The surface covered by this nanobody was a patchwork of strands and loops, where hydrophobic side chains lay beside polar and charged ones. It belonged to a CENP-V/GFA domain-containing protein from the fungal group leotiomyceta, represented here by what may be a single domain.

Target sequence: MPTNGRCLCGDVKVQITTPISTLSSLVCHCANCKRRSGGVASYAFMVPKEHASITGDNHVNHSDPNTSSGKPMQRSMCSRCGSPVRIIEGHAPDVWCLQYGLFADEVELPRPKLELFRSKACGWVAEVGEDVKETQ

Starting nanobody sequence: EVQLVESGGGLVQPGGSLRLSCVGSGRILNGGIVGWYRQAPGQEPEFLARIIMGTLIFYADSVKGRFTISRDLAKSTVYLQMDYLKPEDTAVYYCNAARFFSKDEAWGQGTQVTVSS

In silico complex, binder last:
């Protein structure tokens, strides 16, 4: 059953065509993920690109050459409301990282499977991932 | 520092099979982004197969159905099973490991695969 999500204003719409429960997912505490998401961590589903789609005239993409990976990262957002939408890590071009918040109130958001850069987490933030990595 | 070592290459007749192994120091192969590439002289590396965070697997169209990537967590090893080999598969084969959201990347020294009729 497909799962639908949207940006804050609704202009950017996303769809995942496989059950959310079958997806890999992550929470990342690195500084760049905090800055990109605007939160104390970033939460995303890792979705094979053939199992997802994004529509909307306000969906804009940015190639970010200053990444912790050293390879350009593709990140996207809604240009009207600013909601972060998708990240494509340069080393994994076939996987879309879709922000958890796009699916708020559409599904019960699951516990993330993988927790990355735990050593960078705010001291008051509890571990939440099923598999926790100090760096990755 | 992380080092990757490929093995299992060699000379094989068309239609034959080989299994390549990639062994990594530390735990780099247990997670992250691990892939197999090949390179013919004077060309850029060609992506073949990738396993991401130990669960998501992708293949290049040129090898789909013939090559299989897998891993053994206990041995810190990633494999590439290559079946129905063709002369066009002749190349040096490399494993590569990278970490999500990190500059860390490692390449092996490579292992030669020669498919000769």
């Amino acid at each position: 059953m497909p799962t639908n999500g949207r940006c804050l204003c609704g202009d950017v719409k996303v769809q995942i065509t496989t059950p959310i429960s079958t997806l890999s997912s992550l929470v990342c505490h690195c500084a760049n993920c905090k800055r990109r998401s605007g939160g104390v961590a970033s939460y995303a589903f890792m979705v094979p690109k053939e199992h997802a789609s994004i529509t909307g005239d306000n969906h804009v993409n940015h190639s970010d050459p200053n990444t912790s990976s050293g390879k350009p990262m593709q990140r996207s957002m809604c240009s009207r409301c600013g909601s972060p939408v998708r990240i494509i890590e340069g080393h994994a071009p076939d996987v879309w990282c879709l922000q958890y918040g796009l699916f708020a109130d559409e599904v019960e958001l699951p516990r993330p499977k993988l927790e990355l850069f735990r050593s960078k987490a705010c001291g008051w933030v509890a571990e939440v991932g099923e598999d926790v990595k100090e760096t990755q | 520092e992380v080092q990757l070592v490929e093995s299992g290459g060699g000379l094989v007749q068309p239609g034959g099979s080989l299994r390549l192994s990639c062994v990594g120091s530390g735990r780099i192969l247990n997670g992250g982004i691990v892939g197999w590439y090949r390179q013919a002289p004077g060309q850029e590396p060609e992506f073949l197969a990738r396993i991401i965070m130990g669960t998501l697997i992708f293949y290049a169209d040129s090898v789909k159905g013939r090559f299989t990537i897998s891993r053994d967590l206990a041995k810190s090893t990633v494999y590439l099973q290559m079946d129905y080999l063709k002369p066009e598969d002749t190349a040096v084969y490399y494993c590569n490991a990278a970490r999500f959201f990190s500059k860390d990347e490692a390449w092996g020294q490579g292992t030669q695969v020669t498919v000769s009729s």

Residues are numbered sequentially along each chain, not by an antibody scheme. All structures and binding effects described here were computed, not measured. Each trial made swaps in the binder and was compared with the parent, the best design up to that point.

In the first trial, L56I/F58L/K103R appeared neutral for predicted binding. In the binder's CDR2, Ile56 traded the target's Pro48 for Ser24 and Met46 while keeping Val95, and Leu58 held Pro48 and Asp94 but lost Val95. In CDR3, Arg103 lay along target residues 68 to 70 without the former backbone hydrogen bond to Ser68. Gains and losses may have balanced, and the parent was kept.

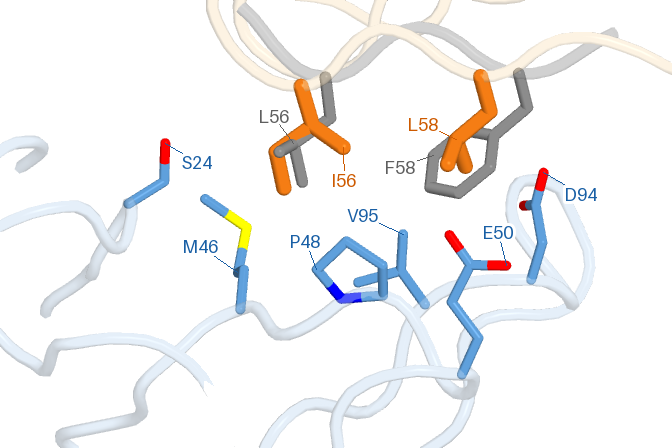
L56I and F58L near target Ser24, Met46, Pro48 and Val95, with old side chains gray, new ones orange and target residues blue. Here and below, any dashes link polar atoms that lie close in one sampled model; the discussion ignores those that don't recur across predictions.

Applied to the parent, R50Q/F58N/R99L disfavored binding in the model and was dropped. In CDR2, Gln50 kept a hydrogen bond to the backbone of target His91 but gave up arginine's salt bridge with Asp94. Asn58 hydrogen-bonded to Asp94 yet lost the ring's nonpolar contacts with Pro48 and Val95, a possible cost. Leu99 in CDR3 still met target Gln136.

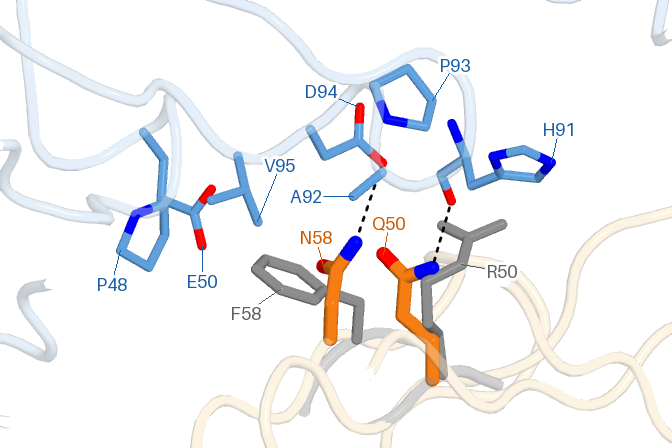
F58N and R50Q beside target Pro48, His91, Asp94 and Val95.

With F101L/E105Q applied in CDR3, predicted binding was maintained, and the parent stood. The binder's Phe101 had nestled among target Leu26, Cys28, Cys33 and Met73. Leucine reached only Met73 of these, but kept the backbone hydrogen bond to Glu89. Gln105 lost the salt bridge to target Lys71 while touching Ser69 and hydrogen-bonding to His91, which may have compensated.

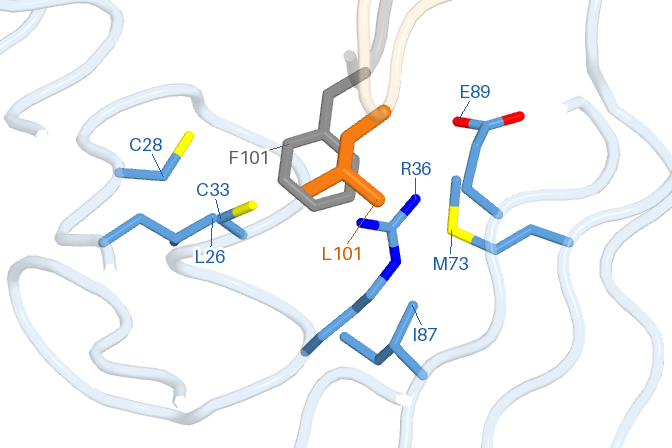
F101L among target Leu26, Cys28, Cys33, Met73 and Glu89.

With I33T/R50A/T55I in place, the binder was predicted to underperform the parent, which was retained. The swaps altered CDR1's contact with target His91 and Ala92, and removed the CDR2 groups that bonded to His91, Asp94 and Ser24. The variant could not be placed reliably, so its own contacts offered no explanation.

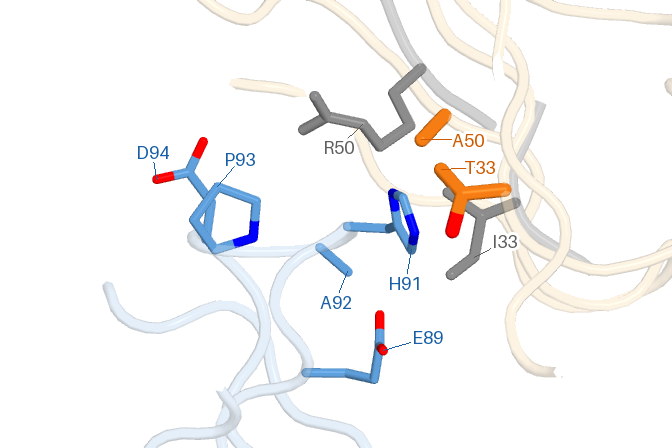
I33T and R50A near target His91, Ala92 and Asp94.

Modelled binding after I33V/R99K moved neither up nor down, leaving the parent in place. Valine, one carbon shorter than isoleucine, still touched target His91 but no longer Ala92. Lys99 met target Gln136 as arginine had. Both swaps preserved the side chain's character, which probably explained the tolerance.

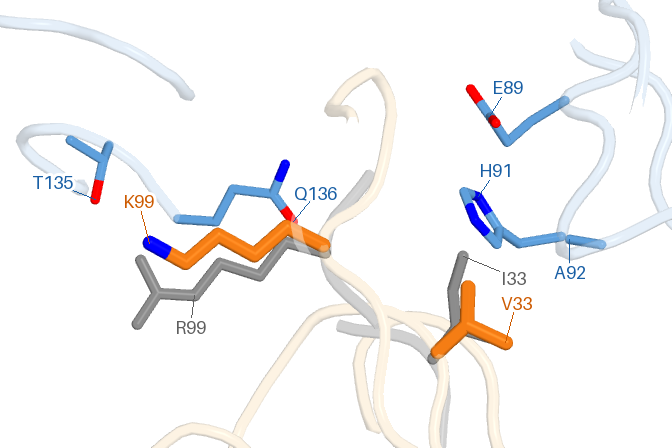
I33V and R99K with target His91, Ala92 and Gln136.

In the calculation, I33E/I52V appeared to compromise binding severely and was discarded. The binder's two isoleucines had both touched target Ala92, with Ile33 also against His91 and Ile52 against Val95. No dependable pose emerged. A carboxylate near target Glu89 and a smaller side chain at 52 could each have spoiled this snug contact.

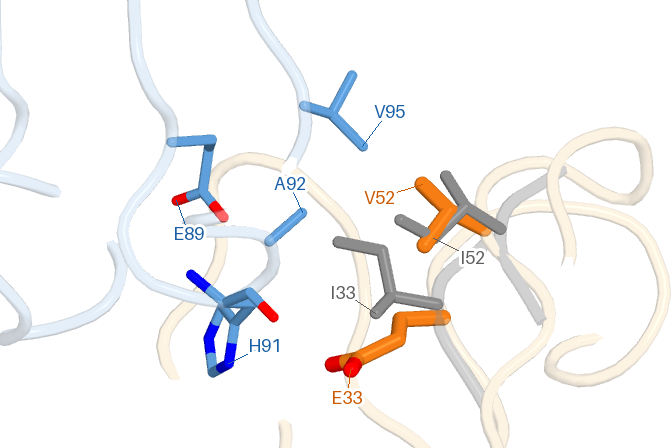
I52V and I33E near target Glu89, His91, Ala92 and Val95.

Applied to the parent, F58M/A98P/S102Y strongly disfavored predicted binding and was also discarded. The binder's Ala98 had rested against target His91, while Ser102 only grazed the surface around Ser68 and His91. The variant's position was uncertain, but proline restricts the backbone and tyrosine needs room, so either might have distorted CDR3. The loss of the ring at 58 could not be judged separately.

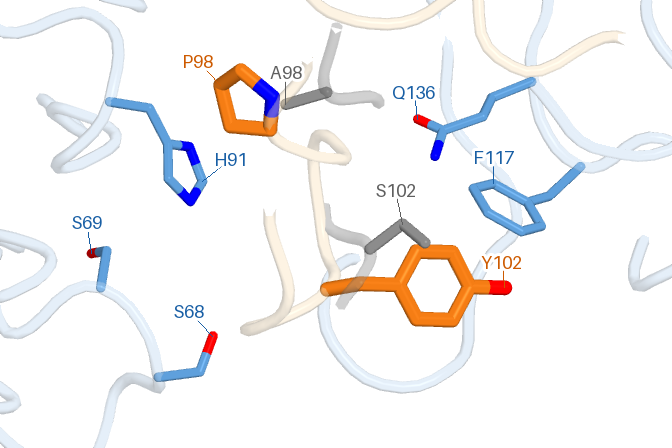
S102Y and A98P near target Ser68, Ser69, His91 and Phe117.

With I33G/F101A applied, modelled binding was greatly reduced, and the parent remained. Glycine removed the side chain that met target His91 and Ala92, and alanine removed the ring that lay among Leu26, Cys28, Cys33 and Met73. No trustworthy pose was found, plausibly because two hydrophobic contacts had been stripped at once.

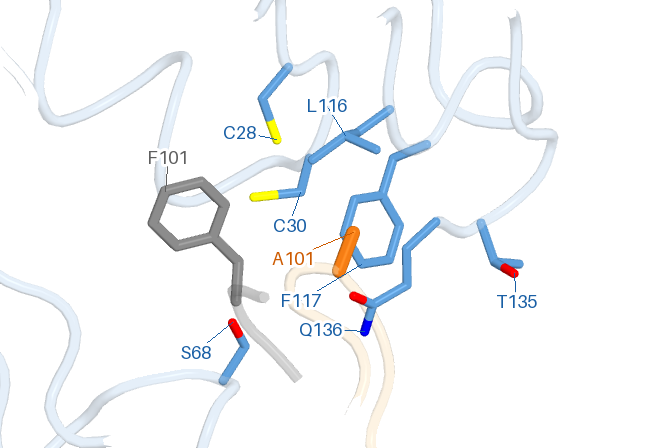
F101A, with the variant laid onto the earlier design's pose, near target Cys28, Cys30 and Phe117.

With R50Q/L56Y in place, the binder was predicted to outbind the parent and replaced it. Leu56 had offered only nonpolar contact with target Pro48 and Val95. Tyrosine lay against Ser24, Met46 and Pro48 and hydrogen-bonded to the backbones of Ser24 and Met46, although the binder's Thr55 lost its own bond to Ser24. Gln50 again kept the bond to target His91. The salt bridge to Asp94 was therefore dispensable here, and the tyrosine's fit was a plausible, though not isolated, source of the gain.

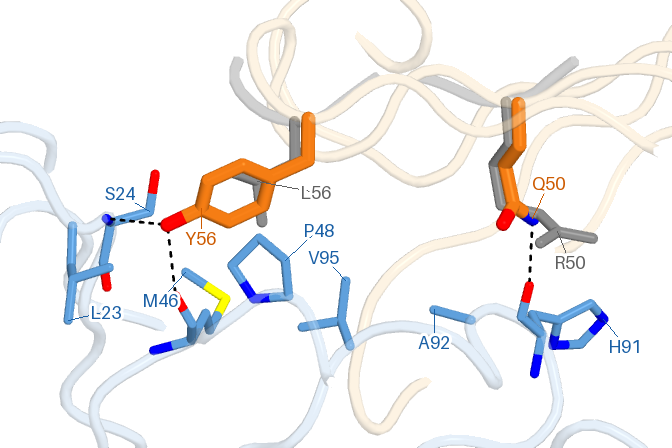
L56Y and R50Q with target Ser24, Met46, Pro48 and His91.

Modelled binding after F101G/E105D moved downward, so the new parent was kept. Gly101 preserved the backbone hydrogen bond to target Glu89 but lost all the ring's contacts, which by now included Ile87. The shorter Asp105 touched target His91 without hydrogen-bonding to it. Either loss could have mattered, and the backbone bond was evidently not enough to offset them.

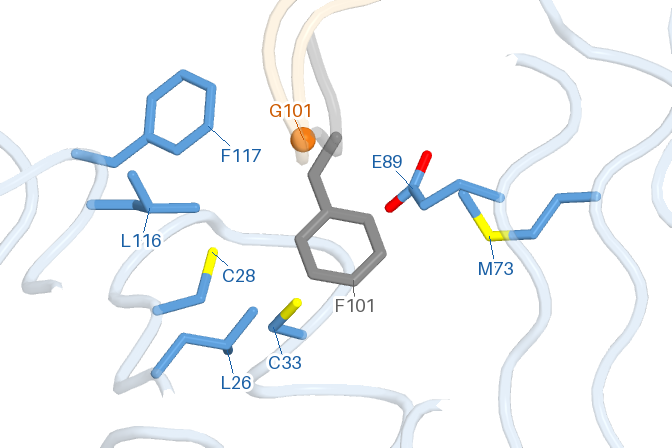
F101G among target Leu26, Cys28, Cys33, Met73 and Glu89.

In the calculation, N30D/M53F/K103D appeared to boost binding, and this variant became the parent. In CDR2, Phe53 kept methionine's contacts with target Met46 and Leu114 and also reached Leu116, suggesting that a broad ring suited this hydrophobic patch. Asp103 lay against target Ser68 and hydrogen-bonded to it, and the binder's framework Tyr37 gained a bond to Lys71. Position 30 in CDR1 made no lasting contact before or after. No swap could be credited alone.

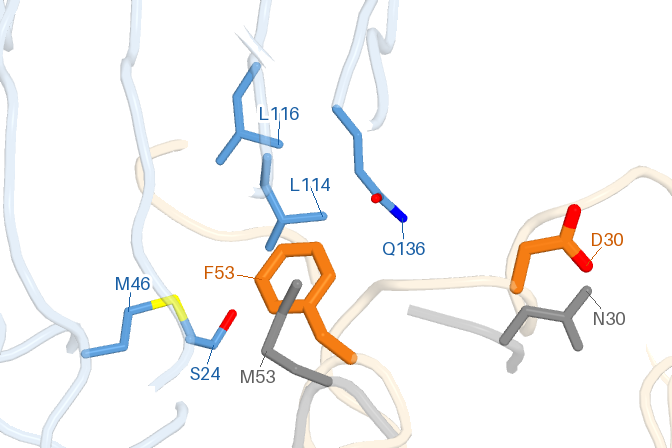
M53F and N30D with target Met46, Leu114, Leu116 and Gln136.

Applied to this parent, G31I/F58M was binding-neutral in the model and was not adopted. Ile31 in CDR1 merely brushed target Gln136, to which the binder's Gly32 gained a backbone hydrogen bond. Met58 kept target Pro48 and Asp94 but lost Val95, as leucine had. Its tolerance here hinted that the CDR3 swaps lay behind the drop with F58M/A98P/S102Y.

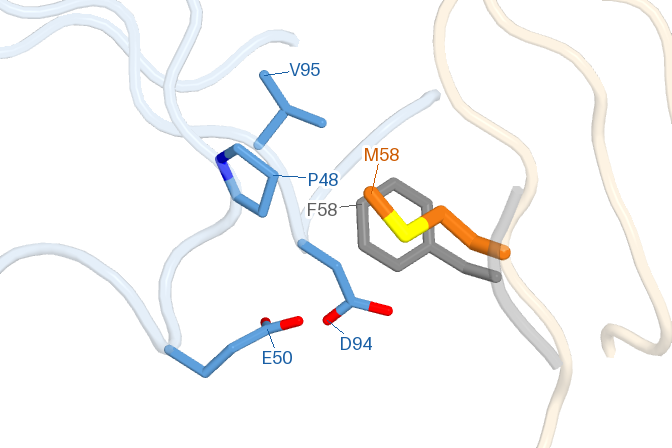
F58M beside target Pro48, Asp94 and Val95.

With Y56L/F58Y/F101L applied, predicted binding was reduced, and the parent stayed. Leu56 touched only target Val95, forfeiting tyrosine's contacts and hydrogen bonds. Tyr58 kept the ring contacts and added a bond to the backbone of target Asp94, while Leu101 lost Leu26, Cys28 and Met73. Since Leu101 had been tolerated earlier, the thinner contact at 56 was a reasonable suspect.

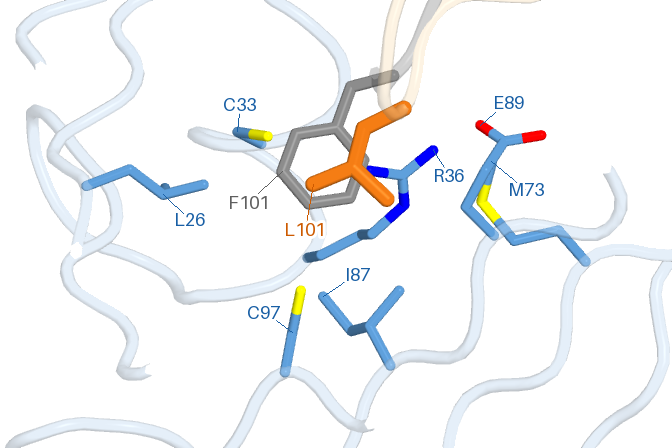
F101L among target Leu26, Cys33, Met73, Ile87 and Glu89.

With Q50L/I52F in place, the binder was predicted to fall far short of the parent and was set aside. Leu50 touched target Ala92 but could not hydrogen-bond to the His91 backbone. Phe52 reached Met46 and Ala92 as well as Val95, while the binder's Phe53 lost Met46 and its Ile33 lost His91. The larger ring may have displaced its neighbors, compounding the lost bond.

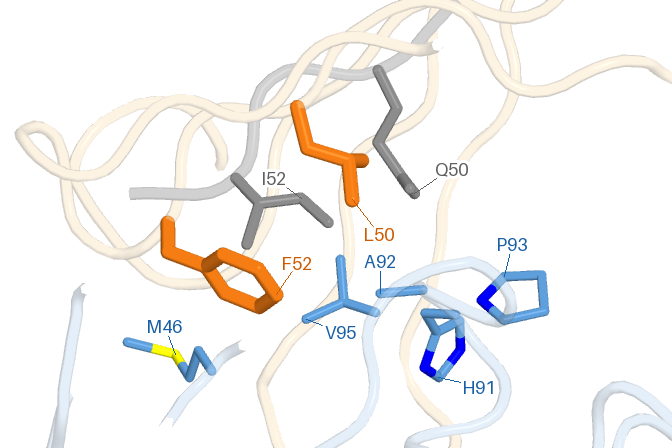
I52F and Q50L with target Met46, His91, Ala92 and Val95.

Modelled binding after G32Y/E105D moved downward, and the swaps were not kept. Tyr32, like glycine, hardly reached target Gln136. Glu105 had formed a salt bridge with target Lys71 and a hydrogen bond with His91, and aspartate made neither. Given the earlier tolerance of glutamine, reach seemed more important than charge, although replacing a flexible glycine might also have strained CDR1.

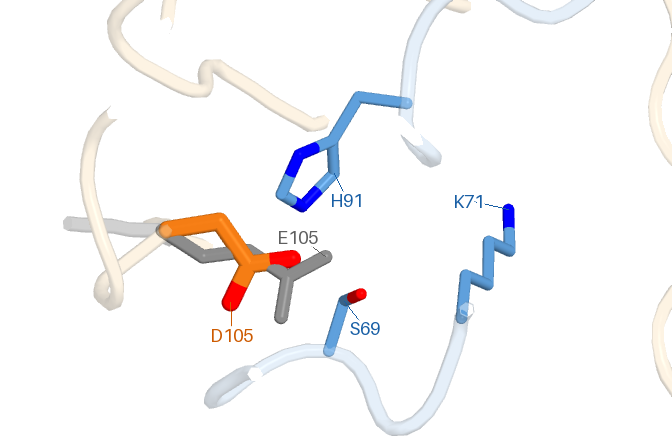
E105D near target Ser69, Lys71 and His91.

In the calculation, Y56M/R99V appeared neutral for binding, so the parent was unchanged. Met56 lost tyrosine's hydrogen bonds but lay against target Met46, Pro48 and Val95. Val99 kept target Gln136 and added Phe117. Those hydrogen bonds thus seemed replaceable, perhaps by broad nonpolar contact or by gains around 99.

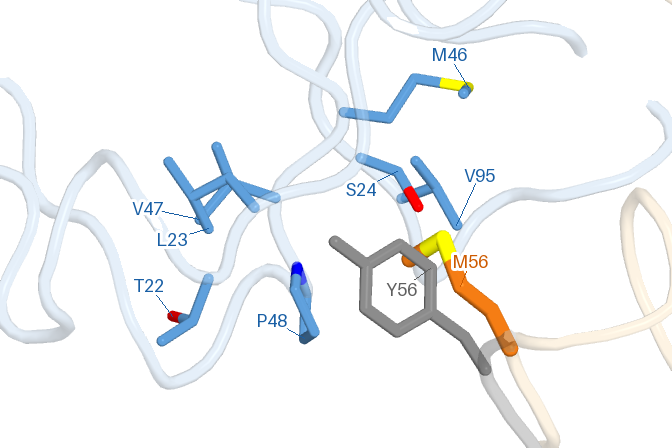
Y56M beside target Ser24, Met46, Pro48 and Val95.

Applied to the parent, R99I/S102G favored predicted binding and was adopted. Ile99 met target Gln136 as arginine had, and Gly102, like serine, only skimmed Glu89 and Phe117. The binder's Ile33 and Phe101 both gained contact with target Glu89. CDR3 may have settled more closely, but the contacts of the swapped residues did not explain the gain.

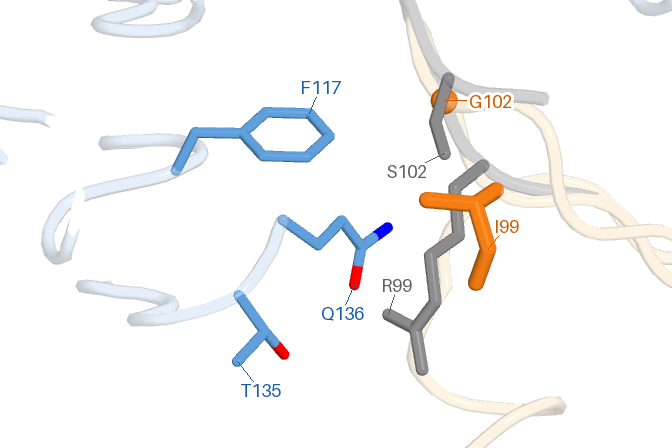
R99I and S102G near target Phe117, Thr135 and Gln136.

This design, carrying N30D/R50Q/M53F/L56Y/R99I/S102G/K103D, was the best overall, with a confidently modelled interface and far better predicted binding than the start.

Final sequence: EVQLVESGGGLVQPGGSLRLSCVGSGRILDGGIVGWYRQAPGQEPEFLAQIIFGTYIFYADSVKGRFTISRDLAKSTVYLQMDYLKPEDTAVYYCNAAIFFGDDEAWGQGTQVTVSS

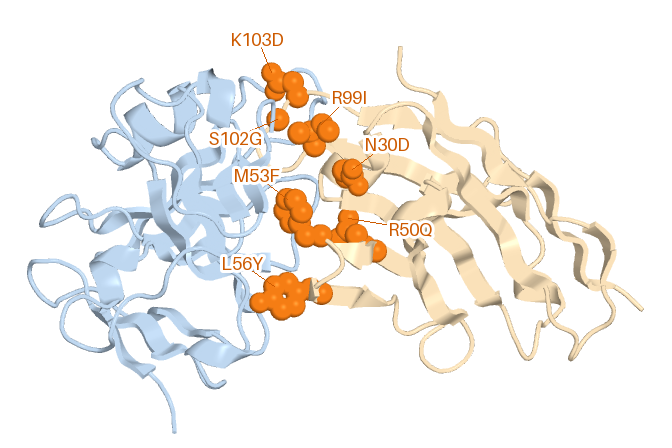
The final complex, with the target pale blue, the binder pale orange and side chains that differ from the start as orange spheres.

The predictions favored a binder that covered this target's hydrophobic patches with large side chains. In CDR3, Phe100 and Phe101 shared target Leu26 and Cys97, with Phe101 extending to Cys28, Cys33, Met73 and Ile87. In CDR2, Phe53 covered target Met46, Leu114 and Leu116, Tyr56 spanned Ser24, Met46 and Pro48, and Phe58 met Pro48, Asp94 and Val95. Methionine was tolerated at 56 or 58.

Around target His91 and Ala92, the predictions favored a closer fit from the binder: isoleucine or valine at 33, isoleucine at 52, alanine at 98, and a hydrogen-bond donor such as glutamine at 50. Glutamate or glutamine suited 105, glycine or serine suited 102, and 99 needed no positive charge. Backbone hydrogen bonds from binder positions 30, 101 and 103 reached target Gln136, Glu89 and Ser68, while the binder's Arg27 remained close to the like-charged target Lys133.

The swaps to avoid, each seen only in combination, were a polar residue or glycine at 33, alanine or glycine at 101, resizing 52, removing the donor at 50, aspartate at 105, and proline at 98 together with bulk at 102.